# Substitutions in a nanobody against a GIY-YIG domain-containing protein

The target was a bacterial GIY-YIG domain-containing protein, or possibly one domain of it.

Target sequence: MTKNNHFIYILTNKNHTTFYVGRTIDLIQRIYTHRQKLVEGFTKKYNLTKLVYFESGGDFESSLARERKIKKYCRAWKKNLIESINPEWKDLYNLITKT

Starting nanobody, numbered sequentially along the chain: QVQLVESGGGLVQAGDSLRLSCAASGRTSRLYSMAWFRQAPGKEREFVAAINLRSGSTYYADSVRGRFTISKDNAKNTVNLRMNSLKSEDTAIYYCAASTLNLRSMVGESRLYEYWGQGTQVTVSS

In silico complex, binder last:
Amino acid sequence: MTKNNHFIYILTNKNHTTFYVGRTIDLIQRIYTHRQKLVEGFTKKYNLTKLVYFESGGDFESSLARERKIKKYCRAWKKNLIESINPEWKDLYNLITKT
Amino acid sequence: QVQLVESGGGLVQAGDSLRLSCAASGRTSRLYSMAWFRQAPGKEREFVAAINLRSGSTYYADSVRGRFTISKDNAKNTVNLRMNSLKSEDTAIYYCAASTLNLRSMVGESRLYEYWGQGTQVTVSS
């Protein structure tokens, strides 16, 4: 199994009013750092720790293009994308970290 | 909660067909995806097939594509796996799994399935 898979993800606050779109090759570790507020910036400032969406992209270039595209979505389109996989708005971190 | 019970496993010969069923009970209205995984002795559990319960879209591992068919029986709240052209390599414990997420391309990620059955043995002799 290759470890070159890229993930695009969306974090939000508890009220689902502010969204952050990111890309990473290590989803669990990256979300952990956001949840522990170990990274300065937007997600720490606005307390965006709830993982509500992710997708596995193929290669680096396609994942970069996908991230850029999703970042440009208006709030309604981001919500539609989230609900397309996570209609109950669950915190997906709890799922991907259980063993 | 949701309970999943598999049935239909058994011993068959290579080339035979077999049909597995997974009956879901409990709070099943929240389920969005159901899948079959299998685990052979000494190997890791692997994805076999999945179905989106809302759209009917189906997904298959490459090793079973064209031989296995996953389907849903709405009247009985069951998901079936029809396995044709069985090979000795298909020998495994087959597990039914379910998720409240629309998994799409992530259907093979076992951690995203919240509910699991106890499994049913399929043995294919040559």

All structures and effects described here were computed rather than measured, and remain plausible but unverified predictions.

1. M106->V changed a CDR3 methionine that rested on target F54. Scored against the target, the variant showed a predicted loss in affinity, so the starting design remained the current lead. No reliable placement emerged for it. Valine is also hydrophobic, but it was probably too short to reach the target's strand.

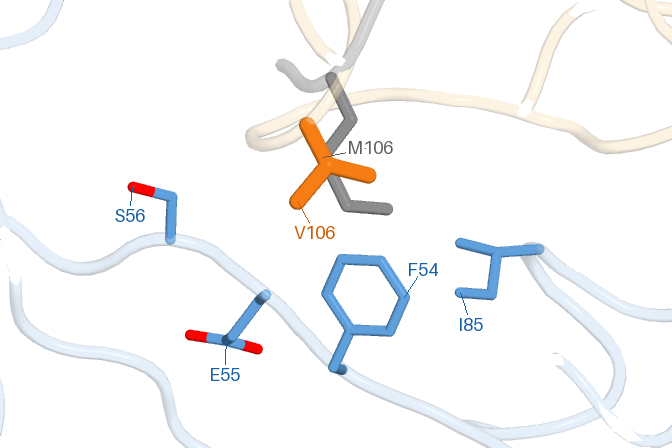
Binder M106->V, with the old side chain in gray, the new one in orange, and target F54, E55, S56 and I85 in blue. Each close-up shows one of several predicted models, with close polar atoms joined by dashes; some don't hold up in repeat predictions, and the text doesn't count them.

2. L101->F put a ring in place of the CDR3 leucine lying against target N86 and L92. The nanobody was predicted to bind worse, and its position on the target became uncertain. A broad, rigid ring may have fitted poorly in the space that leucine occupied.

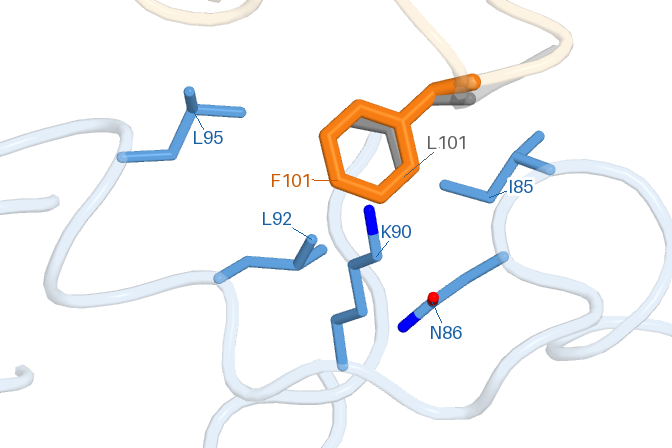
Binder L101->F beside target I85, N86, K90, L92 and L95.

3. L112->F replaced another CDR3 leucine, this one in contact with target F54. With the substitution present, the binder's modelled hold loosened. Two phenylalanines can stack favorably, but there was no dependable complex to suggest that these did, and the extra bulk may simply have crowded the contact.

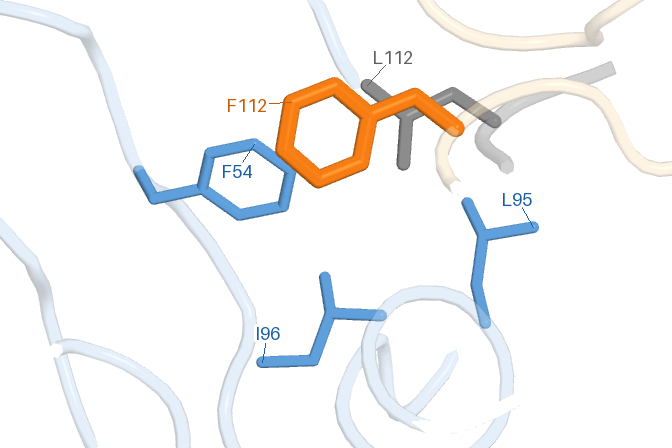
Binder L112->F with target F54, L95 and I96.

4. T100->F exchanged a small CDR3 residue, hydrogen-bonded to target K90, for a large aromatic one. Binding dropped, per the model, and the new contacts could not be assigned. Phenylalanine has no hydroxyl and was perhaps too large to sit beside this charged target loop.

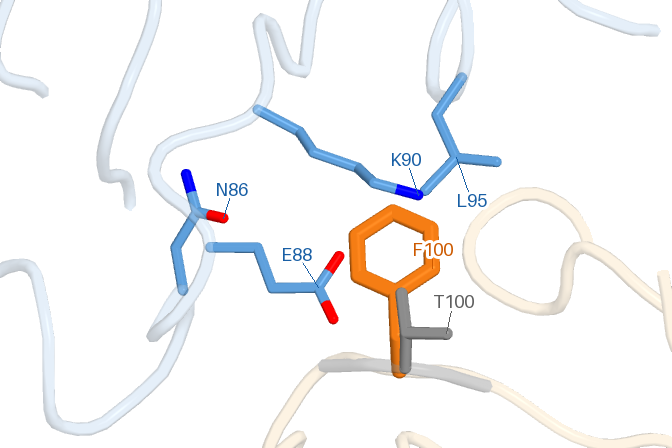
Binder T100->F near target N86, E88, K90 and L95.

5. N102->D altered a CDR3 asparagine that hydrogen-bonded to the backbone of target S84, lay against target I85, and paired with I85 backbone to backbone. On its own, the substitution appeared to disfavor predicted binding, and it left the docking unresolved. Aspartate keeps the shape but swaps a hydrogen-bond donor for a negative charge, probably a poor partner for a backbone carbonyl.

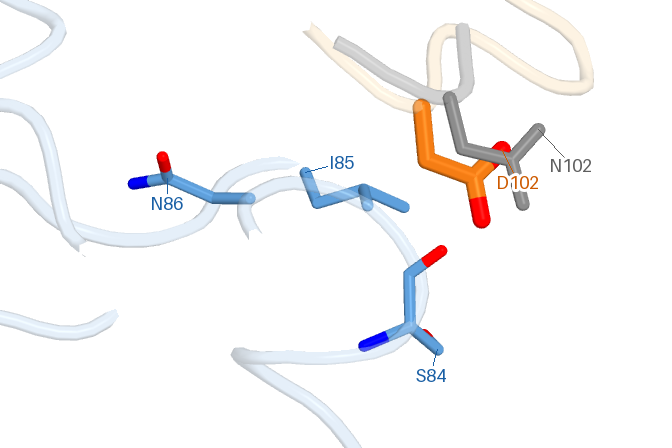
Binder N102->D, laid onto the earlier design's pose, with target S84, I85 and N86.

6. T100->I returned to the threonine that bonded to target K90, this time keeping a beta-branched side chain. The result was a computed loss in affinity, with no trustworthy binding geometry. Branching alone was evidently not enough, suggesting that threonine's small size or its hydroxyl mattered.

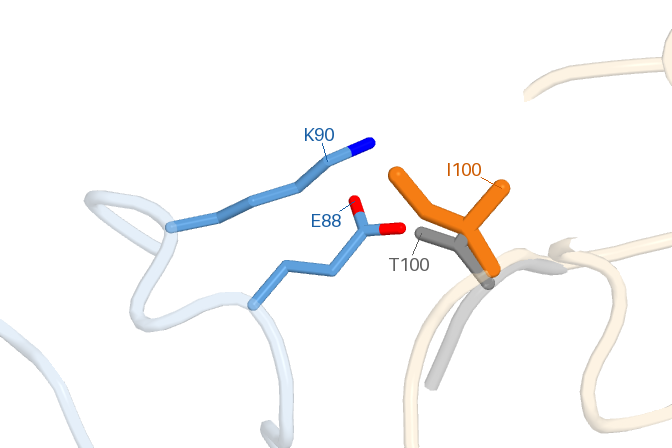
Binder T100->I, superposed on the earlier design's pose, with target E88 and K90.

7. E114->W replaced the CDR3 glutamate that formed a salt bridge with target K90 and touched target L95. The model had this variant binding worse and could not settle on its orientation. Tryptophan offers more hydrophobic surface, but that presumably did not make up for losing the charge pair.

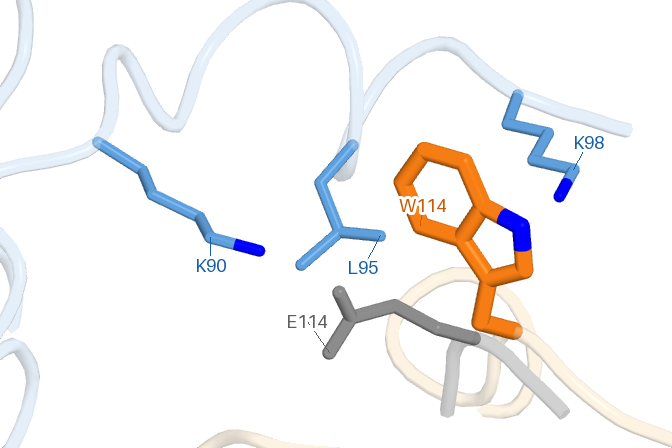
Binder E114->W alongside target K90, L95 and K98.

8. E114->Q turned the same partner of target K90 into a neutral amide of nearly identical shape. With glutamine there, the predicted hold weakened and the complex was again poorly defined. Since bulk hardly changed, this pointed more directly to the negative charge as the useful feature.

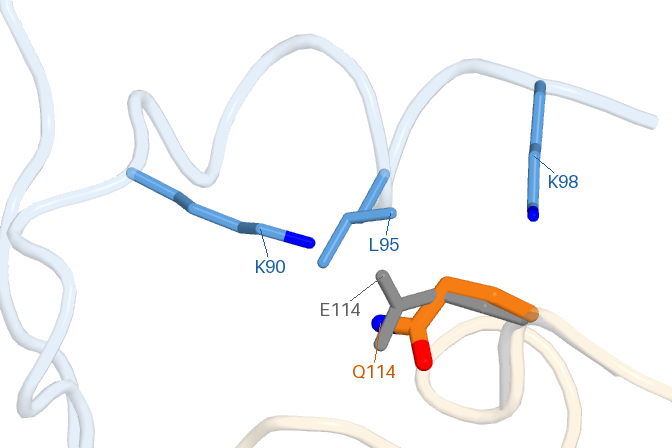
Binder E114->Q, overlaid on the earlier design's pose, with target K90, L95 and K98.

9. R104->L substituted leucine for a CDR3 arginine that leaned on target I85. Modelled binding fell, and no convincing arrangement was found. The original contact did not explain this well, since leucine should suit an isoleucine neighbor. Arginine's length or polar tip may have contributed.

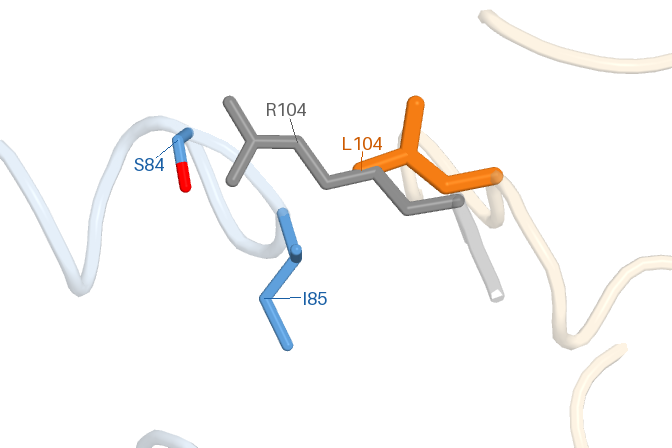
Binder R104->L next to target S84 and I85.

10. Y113->D placed an acid at a CDR3 position where tyrosine only grazed target K98. Taken alone, it appeared to disfavor binding strongly in the prediction, and the nanobody could not be placed reliably. So light a contact hardly accounted for so large a loss. The ring may instead have supported the conformation of CDR3.

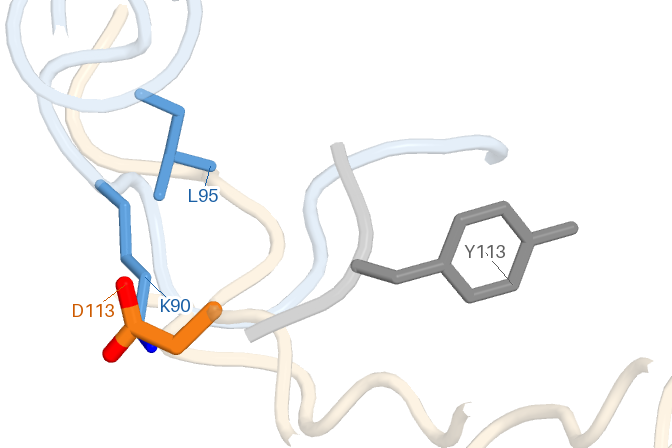
Binder Y113->D, laid onto the earlier design's pose, with target K90 and L95.

11. L101->V shortened the leucine that sat against target N86 and L92. The variant lost predicted affinity and gave no interpretable interface. With both a larger and a smaller hydrophobic residue faring worse, this site seemed to select for leucine's particular length and shape.

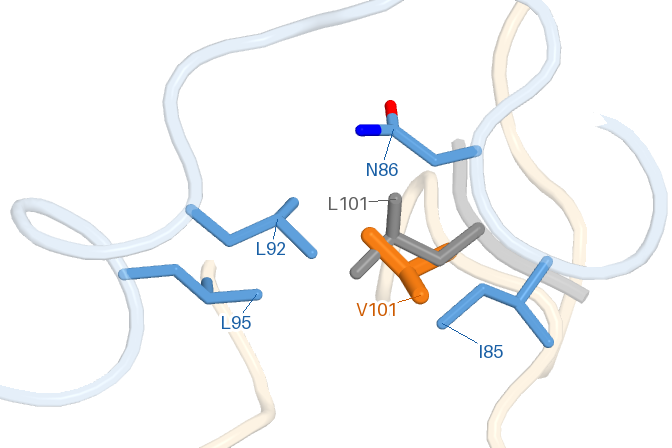
Binder L101->V among target I85, N86, L92 and L95.

12. N102->F put an aromatic ring where asparagine bonded to the target backbone at S84 and I85. The binder was expected to bind worse, and its docking was uncertain. Like aspartate, phenylalanine cannot donate a side-chain hydrogen bond, so both results were consistent with a need for the amide.

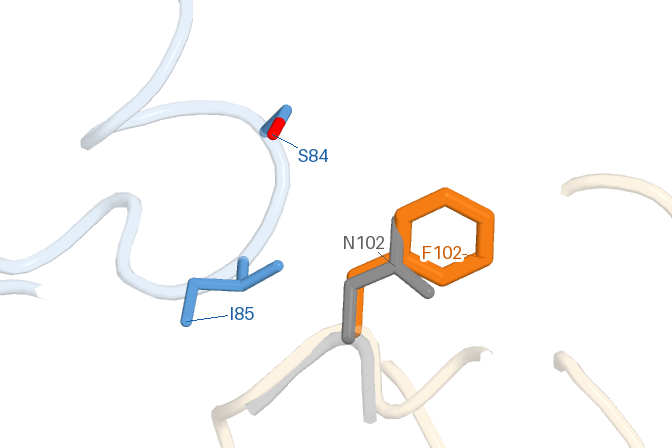
Binder N102->F with target S84 and I85.

13. Y32->F removed the hydroxyl from a CDR1 tyrosine lying on target P87. With this substitution, the predicted hold tightened, and the variant became the current lead. Binder F32 still lay on the proline. Aromatic rings pack well against proline, and this contact apparently had no use for a hydroxyl, which can be costly to shield from water.

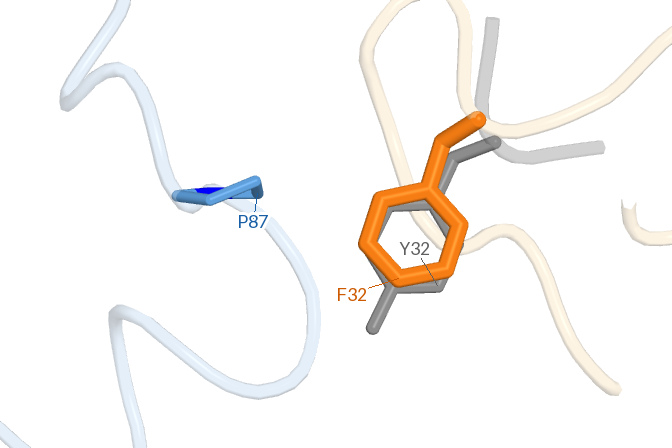
Binder Y32->F beside target P87.

14. T100->N, made with F32 in place, changed the threonine that now touched target E88 as well as hydrogen-bonding to target K90. Binding dropped sharply, per the model, leaving no credible complex, and the current lead stood. Polarity alone was evidently insufficient. All three replacements were larger than threonine, which suggested a need for its compact shape.

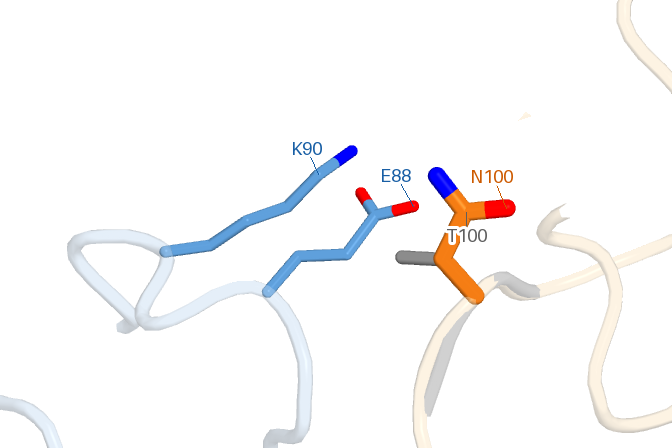
Binder T100->N, superposed on the earlier design's pose, with target E88 and K90.

15. Y115->F took the hydroxyl off a CDR3 tyrosine that had no consistent contact with the target. The substitution appeared to favor predicted binding and joined F32 in the current lead. Binder F115 made no stable contact either, and the hydrogen bond from binder T100 to target K90 disappeared, so that bond seemed dispensable. The contacts did not explain the gain, although an indirect effect on the loop was possible.

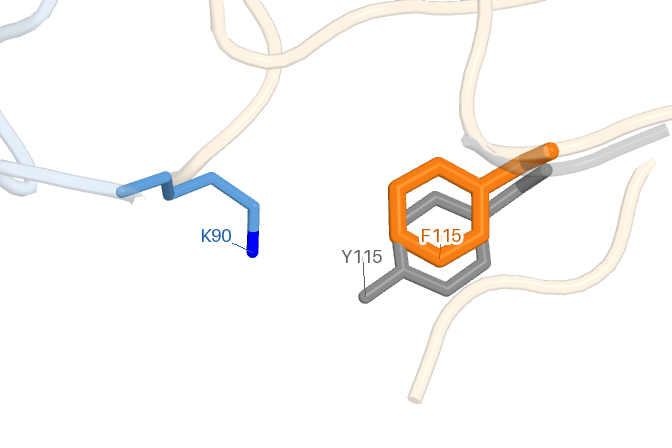
Binder Y115->F, shown with target K90.

16. R111->L replaced a CDR3 arginine that lay against target I96 and hydrogen-bonded to its backbone. Relative to the current lead, the variant showed a large computed loss in affinity and was not kept. Its binding geometry was unresolved. Leucine has neither arginine's reach nor its side-chain donors, so it probably gave up an anchor near the target's C-terminus.

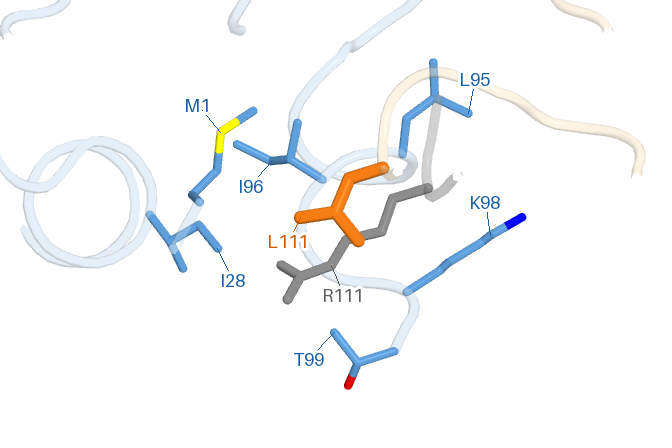
Binder R111->L with target M1, I28, L95, I96, K98 and T99.

17. M106->F put a ring in place of the methionine resting on target F54. The nanobody was predicted to bind far better, and this variant became the current lead. Binder F106 kept the contact with target F54 and also reached target F7, E55 and S56. The broad ring probably covered these strands more fully than methionine could, which also fitted the loss seen with the shorter valine.

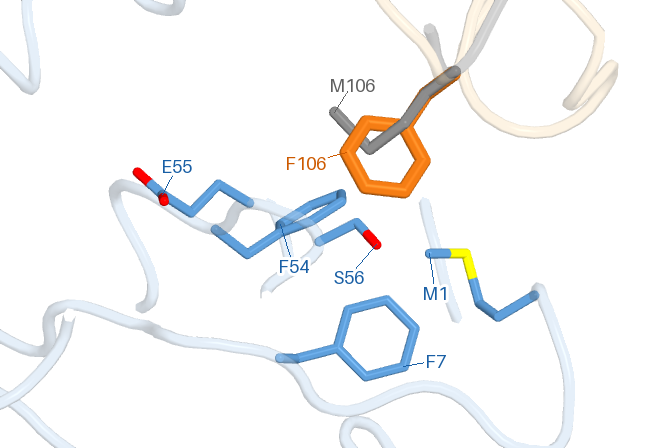
Binder M106->F with target M1, F7, F54, E55 and S56.

The best design overall carried Y32->F/M106->F/Y115->F. It was predicted to bind far better than the starting nanobody, and its interface was modelled with confidence.

Final sequence: QVQLVESGGGLVQAGDSLRLSCAASGRTSRLFSMAWFRQAPGKEREFVAAINLRSGSTYYADSVRGRFTISKDNAKNTVNLRMNSLKSEDTAIYYCAASTLNLRSFVGESRLYEFWGQGTQVTVSS

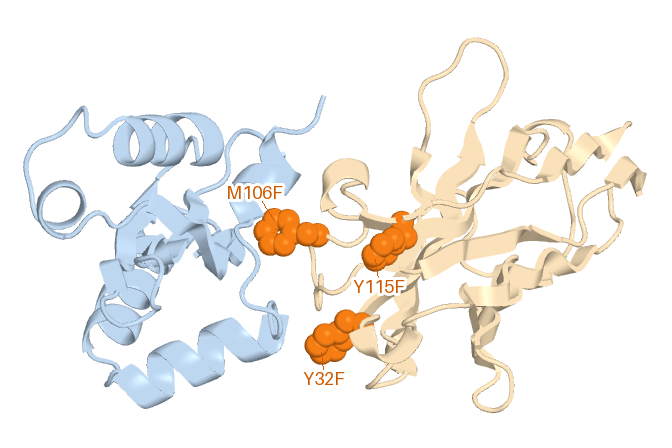
The whole final complex, with the target in pale blue, the binder in pale orange, and the side chains that differ from the start as orange spheres.

For this target, the predictions favored an interface carried mainly by CDR3, with hydrophobic residues sized to each site. The binder did best with phenylalanine at 106 across target F7 and F54 to S56, leucine at 101 against target N86 and L92, and leucine at 112 on target F54. Phenylalanine was preferred to tyrosine at binder position 32, over target P87, and also at 115, for reasons that remained unclear.

Among the polar positions, the predictions favored a compact threonine at 100 beside target E88 and K90, an asparagine at 102 for the target backbone at S84 and I85, and a negative charge at 114 for target K90. They also favored keeping binder R104, R111 and Y113. In the final model, R104 hydrogen-bonded to target S84 and R111 to the backbone of target I96, while R111 and Y113 both made backbone hydrogen bonds to target K98. Binder R30 kept a salt bridge with target E88, despite lying near the like charge of target K90, but was never varied.

The changes to avoid, according to the predictions, were shortening 106, resizing 101, enlarging 100 or 112, removing the amide at 102 or the charge at 114, trading the arginine at 104 or 111 for leucine, and replacing the ring at 113 with an acid.